# Mutating a nanobody against a ferredoxin domain

The target is a (2Fe-2S) ferredoxin domain-containing protein from Sphingomonadaceae, or possibly one domain of it.

Target sequence: MAPQLKRVPSAWTGAVLVCGKCSKKLDGGFGKKGRAPLARMLRKIMGLKKGRKATLGVVETRCLGLCPRDAVAMIDGRAPGTWLVVPRGADVVELAARLEQERSGGAGPVDAS

Starting nanobody: QVQLQESGGGLVQPGGSLRLSCAASGFTFSDSSMRWYRQAPGEEREFVAFISPSGKYTNYADSVKGRFTISRDNGKNTLYLQMNSLKPEDTAVYFCVANIGGWTQSWGQGTQVTVSS

Structure prediction before any mutation:
Amino acid sequence: MAPQLKRVPSAWTGAVLVCGKCSKKLDGGFGKKGRAPLARMLRKIMGLKKGRKATLGVVETRCLGLCPRDAVAMIDGRAPGTWLVVPRGADVVELAARLEQERSGGAGPVDAS
Amino acid sequence: QVQLQESGGGLVQPGGSLRLSCAASGFTFSDSSMRWYRQAPGEEREFVAFISPSGKYTNYADSVKGRFTISRDNGKNTLYLQMNSLKPEDTAVYFCVANIGGWTQSWGQGTQVTVSS
């Protein structure tokens, strides 16, 4: 007999997994002064609320098994087959903008031109 | 219901300026990142500019850096694009785009910008 699964709603439309071990090894590495962890910078730039009310889940994980030098491994949950290696000091604004990109030109009307 | 209404487009000579506005309603504007895209006839849509929910963080396509400035007024639920030093290559329909729910995007109907001598 399979257990009954309780369902709890959230505002998450997706998830981004950021290696916590990589982040700890870097002891920051991002932002203007190089002191911010990647996950913190992503949440700040994207204006994400805490917990289930966020529009996107940015989750720090245990070790992902990829231990890049001077970088942070992360996974965009929409494309889990290809992981990202984000070097110290990378442009997190550009990264955040890319992570929010859902589809090129998908929903917008074309008849306005 | 989410609504995005662009305005401020028009005909302008090369070297001129325009300021586009996008009035937003039907969602919490201050929680959403915003973008401008453009589409020239026969071309695919092209990213122009990004602004974070707070307005603190911005990003631009290389083709517009130094000429265009994205901004927002969260008190008025309005997104802006200041376009200076306009070139014929900037001729396109410009779309206001909101990230609602993180990865879900809503698009405006667009406003025409034509740069011609």
């Amino acid at each position: 007999m399979a257990p009954q699964l309780k369902r709890v709603p959230s505002a998450w439309t997706g998830a981004v997994l950021v290696c916590g071990k990589c982040s700890k090894k870097l002891d920051g590495g991002f932002g203007k002064k190089g002191r911010a962890p990647l996950a913190r910078m992503l949440r700040k730039i994207m204006g994400l609320k805490k917990g289930r009310k966020a529009t996107l889940g940015v989750v720090e994980t245990r070790c992902l098994g990829l231990c890049p030098r001077d970088a942070v491994a992360m996974i965009d949950g929409r494309a889990p087959g290809t992981w990202l290696v984000v070097p110290r000091g990378a442009d997190v604004v550009e990264l955040a903008a890319r992570l929010e990109q859902e589809r090129s030109g998908g929903a917008g009307p074309v008849d306005a031109s | 219901q989410v609504q995005l209404q662009e305005s401020g487009g028009g005909l302008v000579q090369p070297g001129g300026s325009l300021r586009l506005s996008c009035a937003a309603s039907g969602f919490t504007f201050s929680d959403s990142s915003m973008r401008w895209y453009r589409q020239a006839p026969g071309e695919e849509r092209e990213f122009v500019a990004f602004i974070s929910p707070s307005g603190k963080y911005t990003n631009y396509a290389d083709s517009v850096k130094g000429r265009f400035t994205i901004s927002r007024d969260n008190g008025k639920n309005t997104l802006y694009l200041q376009m200076n030093s306009l070139k014929p290559e900037d001729t396109a329909v410009y779309f206001c785009v909101a990230n609602i729910g993180g990865w879900t995007q809503s698009w405006g109907q667009g406003t025409q910008v034509t740069v011609s001598s």

Residues are numbered sequentially along each chain, not by an antibody scheme. All structures and outcomes here are computed, and none has been checked by experiment.

In the starting design, the binder's CDR2 lies across two target helices, with F50, P53 and Y57 covering the target's K44 to M46, V93 and A97. The binder's S33, R35 and N99 converge on target E100, while its D31 pairs with target K49 and its framework Y37 bonds to target Q101. CDR3 reaches the target loops around T13, L56 and R78.

Each trial mutates the binder and is compared with the parent sequence, the best design up to that point.

## CDR3 and the edge of CDR2

Trial 1 is G101Q, at a CDR3 glycine whose backbone hydrogen-bonds to target T13. Computed binding goes down sharply. The variant has no reliable pose, so the cause is unclear, though the loop as it sits in this design may accommodate a side chain poorly.

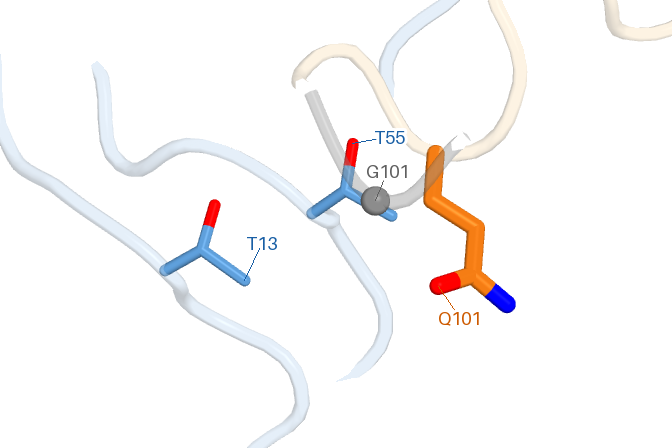
G101Q near target T13 and T55, with the old residue in gray, the new one in orange and target residues in blue. These views use one predicted model apiece and draw its polar contacts as dashes; the text counts only contacts that most of the models share.

Trial 2 combines N59Y and N99T. In CDR2, N59 only grazes target V93 and E94, and in CDR3, N99 hydrogen-bonds to the backbone of target E100. The pair is expected to help, and both mutations enter the parent sequence. Y59 lies against target E94 and hydrogen-bonds to it, while T99 rests on target E100. Tyrosine plausibly spans a gap that asparagine leaves open, but the two contributions cannot be separated.

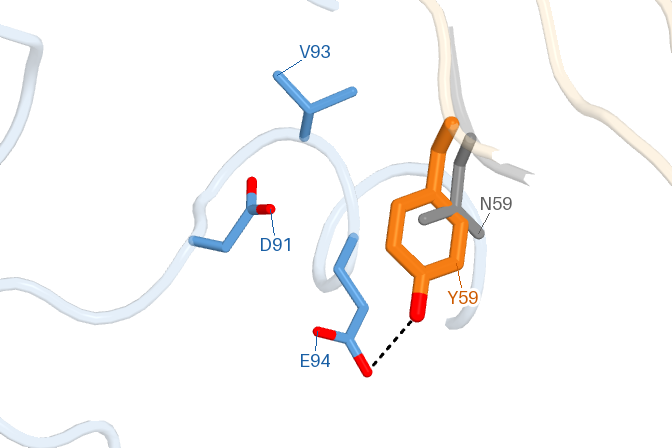
N59Y beside target D91, V93 and E94.

## CDR2 against the target helices

Trial 3, Y57V, replaces a ring that rests on target K44, I45 and V93. This is expected to hurt badly, and no dependable pose emerges. Valine is hydrophobic too, but probably too short to bridge the two helices.

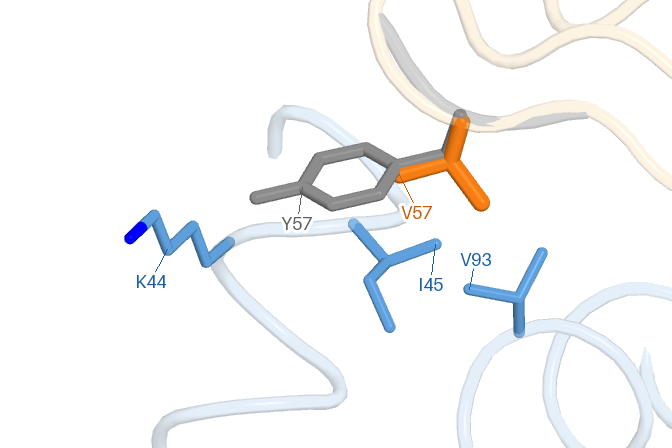
Y57V laid onto the parent's pose, with target K44, I45 and V93.

In trial 4, P53H changes the proline that sits against target M46. Computed binding goes down. The histidine contacts target G47 instead, so the likely cost is the nonpolar fit against methionine, perhaps along with proline's restraint on the loop.

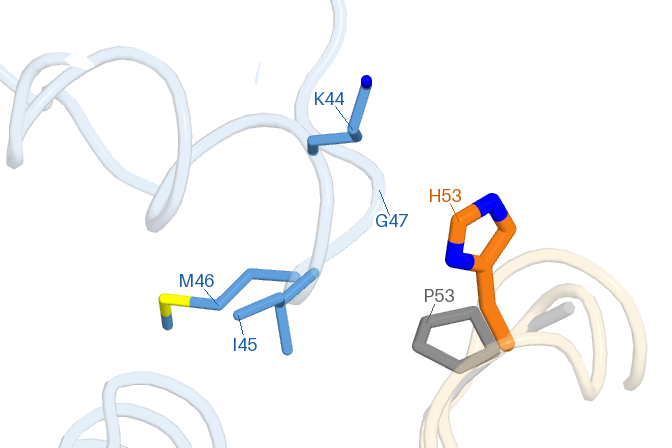
P53H beside target K44, I45, M46 and G47.

Trial 5 tests S52D, where the serine makes only slight contact with target I45. Computed binding falls a long way, and the complex cannot be modelled with confidence. A charged carboxylate may be poorly suited to this nonpolar neighbor.

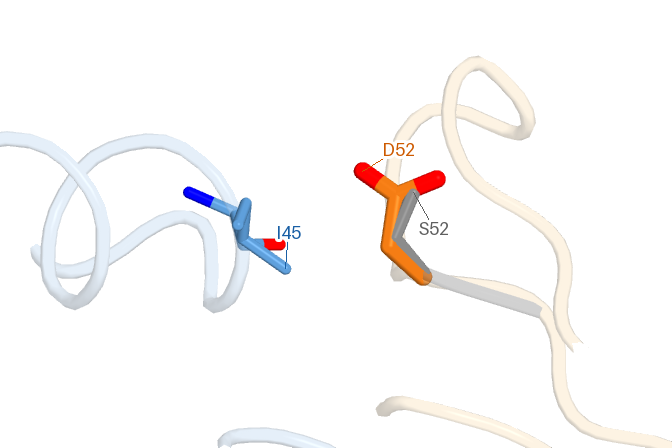
S52D laid onto the parent's pose, next to target I45.

Trial 6 puts leucine at the same serine beside target I45, as S52L. This too is expected to hurt severely, again without a trustworthy pose. Since charged and hydrophobic replacements fare alike, limited room or a role for serine in shaping CDR2 is a better explanation than charge alone.

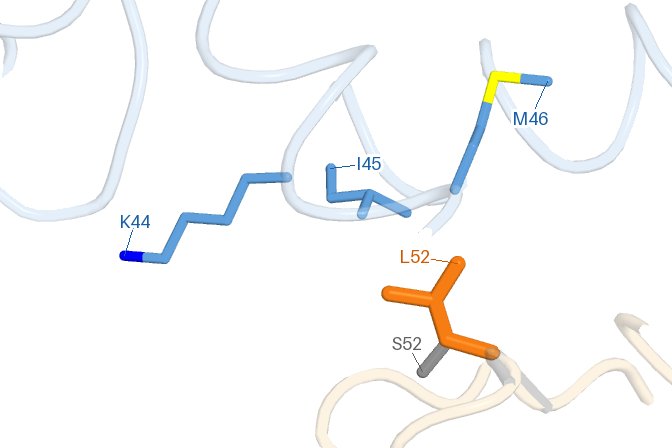
S52L laid onto the parent's pose, with target K44, I45 and M46.

Trial 7 pairs D31W with Y57M. D31 in CDR1 forms a salt bridge with target K49, and Y57 covers target K44, I45 and V93. Computed binding goes down steeply, leaving the pose uncertain. Either mutation could be responsible, although the result fits the idea from Y57V that a flat ring suits this patch.

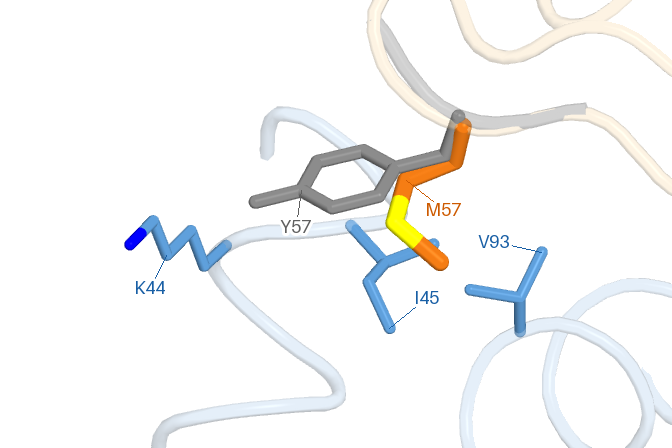
Y57M laid onto the parent's pose, with target K44, I45 and V93.

## Around target E100

Trial 8 makes S33R and W103Y together. S33 in CDR1 hydrogen-bonds to target E100. W103 in CDR3 lies against target T13, G14, L56 and R78 and bonds to the T13 backbone. Computed binding goes up, and both are carried forward.

R33 forms a salt bridge with target E100, and also rests on target M46 and bonds to its backbone. Y103 contacts target G14, L56, R78 and E100 and hydrogen-bonds to target D76. Elsewhere, the binder's F47, F50 and P53 pick up target Q101, I45 and G47 respectively, while its Y37 loses the bond to Q101. Arginine's reach across both helices is an appealing explanation, but this trial does not isolate it.

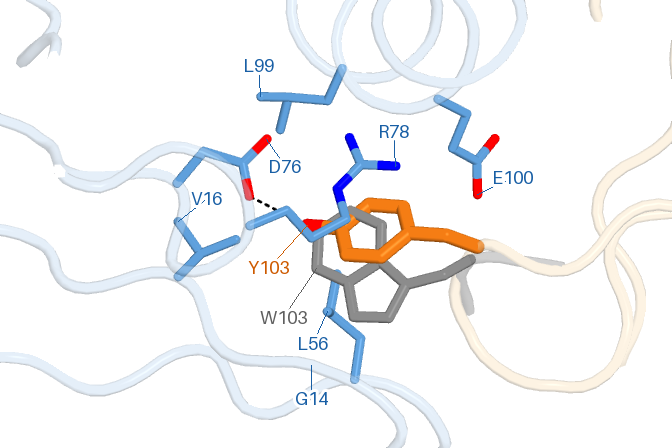
W103Y among target G14, V16, L56, D76, R78, L99 and E100.

Trial 9 is R35N. This CDR1 arginine lies against target E100, forms a salt bridge with it and bonds to the backbone of target A97. The mutation is expected to help and joins the parent sequence. N35 hydrogen-bonds to target E100, which also gains packing from the binder's F50 and a hydrogen bond from its T99. The binder's Y103 now reaches target L99. With R33 already supplying a positive charge, a smaller neutral residue may relieve crowding and repulsion around the glutamate.

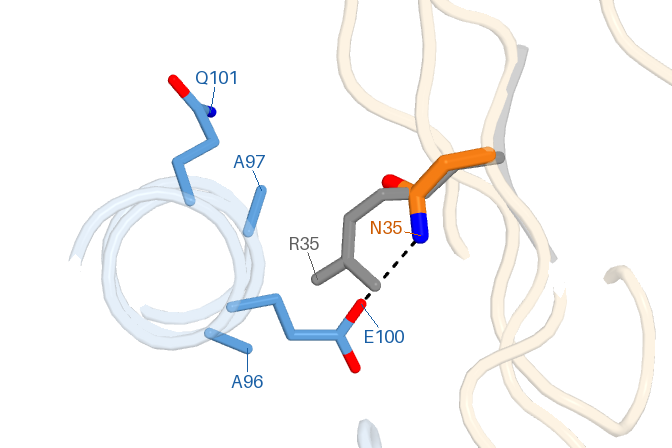
R35N near target A96, A97, E100 and Q101.

Trial 10 combines R33T and Y59N. R33 touches target M46 and pairs with target E100, while Y59 covers target E94 and A97 and bonds to E94. Computed binding goes down. T33 still contacts and hydrogen-bonds to E100, but has no salt bridge and misses M46. N59 keeps only packing against E94. The binder's CDR3 also loses its bonds to target T55 and gains one to T13. Shorter reach at either mutated position could account for the decline.

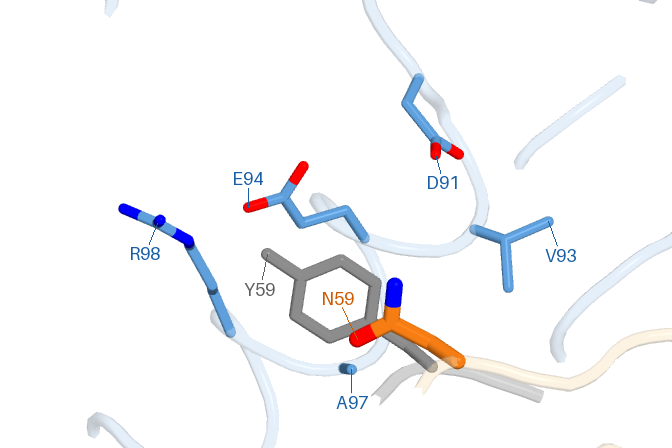
Y59N beside target D91, V93, E94, A97 and R98.

## CDR3 against the target loops

Trial 11, G102L, alters a glycine whose backbone hydrogen-bonds to target T13 and T55. It is expected to hurt greatly. L102 contacts target L56 and L99 and makes backbone bonds to target T13 and R78, but the T55 bond is gone. The binder's Y103 gives up those same two leucines and moves against T13. The new side chain seems to displace its neighbor instead of adding to the interface.

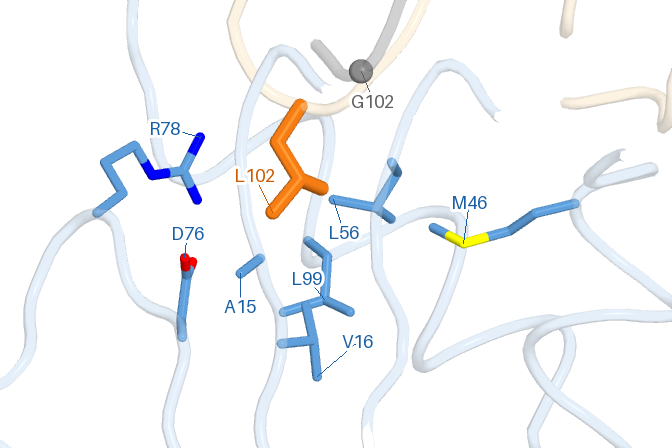
G102L among target A15, V16, M46, L56, D76, R78 and L99.

In trial 12, D31Y accompanies Y103D. By now D31 scarcely reaches target K49, while Y103 rests on target L56, R78 and L99. Computed binding drops heavily. Y31 finds no consistent contact. D103 forms a salt bridge with the target's R103 and a backbone bond to target T13, but the ring's packing disappears, as do the bonds from binder N35 to target E100 and binder G101 to target T55. Uncovering the leucines is the likelier cause, though neither mutation is tested alone.

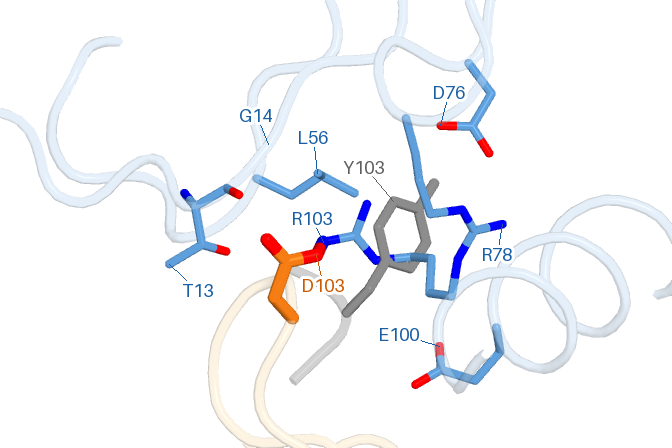
Y103D with target T13, G14, L56, D76, R78, E100 and R103.

Trial 13 tries G102T at the glycine that bonds to target T13 and T55. Computed binding again goes down by a wide margin. T102 merely brushes T13, and the binder's F50, G101 and Y103 lose their contacts with target E100, T55 and L56 respectively. Together with G102L, this suggests that the loop needs glycine's small size or backbone freedom here.

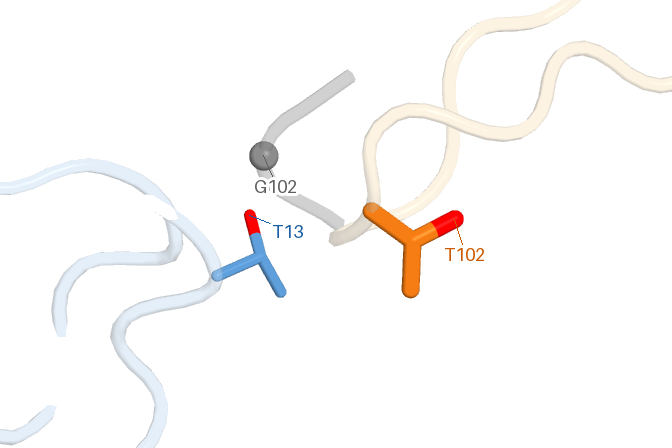
G102T near target T13, with the parent binder laid onto the new pose.

Trial 14 is Y103W, returning the starting residue to the site where tyrosine contacts target L56, R78 and L99. Computed binding goes up, and W103 is kept. The larger ring holds those contacts and adds target M46, while the binder's Q105 gains a bond to the backbone of target E100. Broader nonpolar coverage probably explains the gain. It also hints that S33R drove trial 8, although position 35 has changed since then.

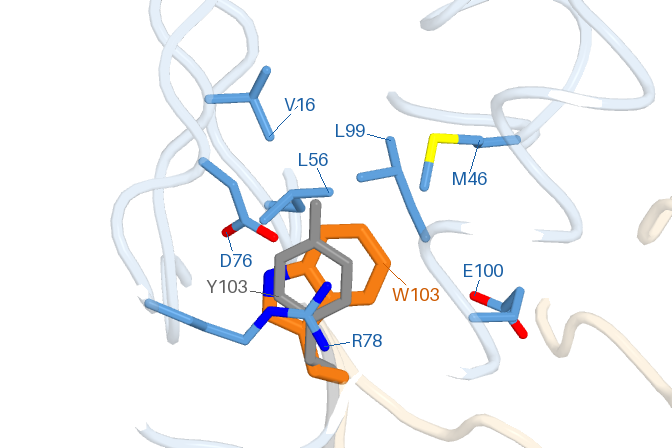
Y103W among target V16, M46, L56, D76, R78, L99 and E100.

## The CDR2 aromatics and the CDR3 backbone

Trial 15 joins F50W and Y57G. F50 lies on target I45, V93, A97 and E100, and Y57 on target K44, I45 and V93. The combination is expected to hurt. W50 keeps I45, V93 and A97, adds target A96 and hydrogen-bonds to E100, but G57 hardly meets V93. The binder's Y59 loses its bond to target E94, although it gains packing on R98, and binder K56 no longer sits near the like charge of target K44. The decline is milder than with the other position 57 variants, perhaps because W50 or the intervening mutations partly offset the missing ring.

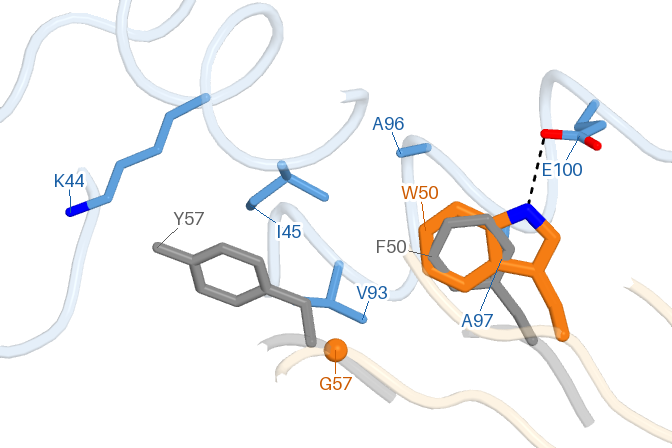
F50W and Y57G with target K44, I45, V93, A96, A97 and E100.

Trial 16 is G101R, at a glycine whose backbone now bonds to target T55. Computed binding stays about level, and the parent sequence is retained. R101 only skims target T13 and T55. The binder's G102 loses its bond to T13, while its W103 gains contact with target E100. Position 101 can therefore take a side chain in this background. The contacts do not explain why glutamine fared so differently in the starting design.

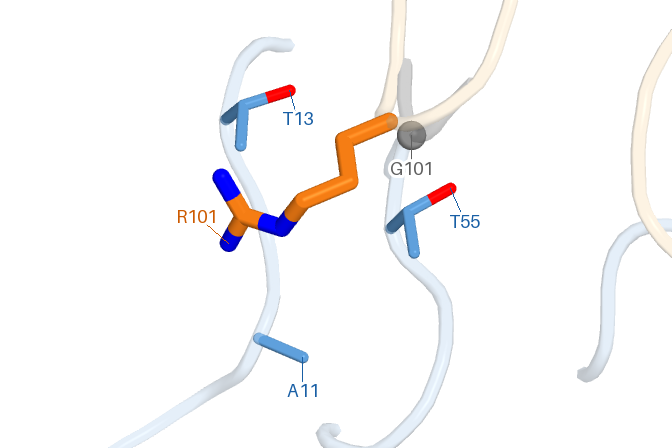
G101R near target A11, T13 and T55.

## The resulting interface

The best design is the one from trial 14, carrying S33R, R35N, N59Y and N99T. Its computed binding is far above that of the start, and its interface is predicted with confidence.

Final nanobody: QVQLQESGGGLVQPGGSLRLSCAASGFTFSDSRMNWYRQAPGEEREFVAFISPSGKYTYYADSVKGRFTISRDNGKNTLYLQMNSLKPEDTAVYFCVATIGGWTQSWGQGTQVTVSS

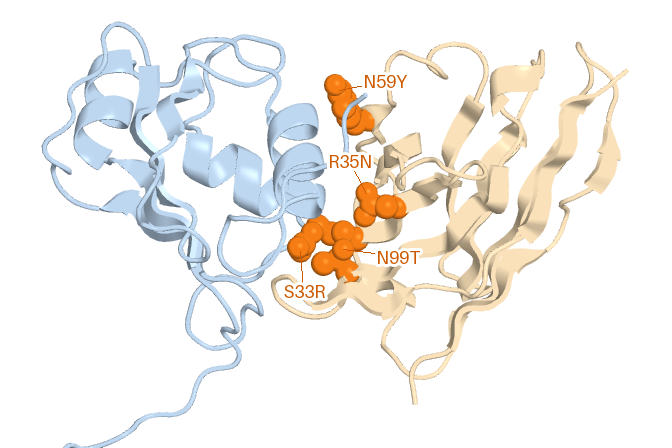
The final complex, with the target in pale blue, the binder in pale orange and side chains that differ from the start as orange spheres.

The predictions favor a binder that surrounds target E100 with one positive charge and several neutral partners. Binder R33 supplies the salt bridge, N35 and T99 add hydrogen bonds, and Q105 bonds to the backbone. Alongside R33, asparagine at 35 is preferred to a second arginine.

They also favor broad rings on the surrounding surface. Binder F50 and Y57 span the helices at target I45 and V93, Y59 meets target E94 and A97, and P53 fits against target M46. At binder position 103, tryptophan is the preferred cover for target M46, L56, R78 and L99.

The predictions argue against enlarging binder S52 or G102, removing the ring at 57, or trading the ring at 103 for an acid, though that last change was tested only in a pair. New contacts appear to be worth little when they displace a neighboring ring or break the backbone bonds that hold CDR3 against target T13 and T55.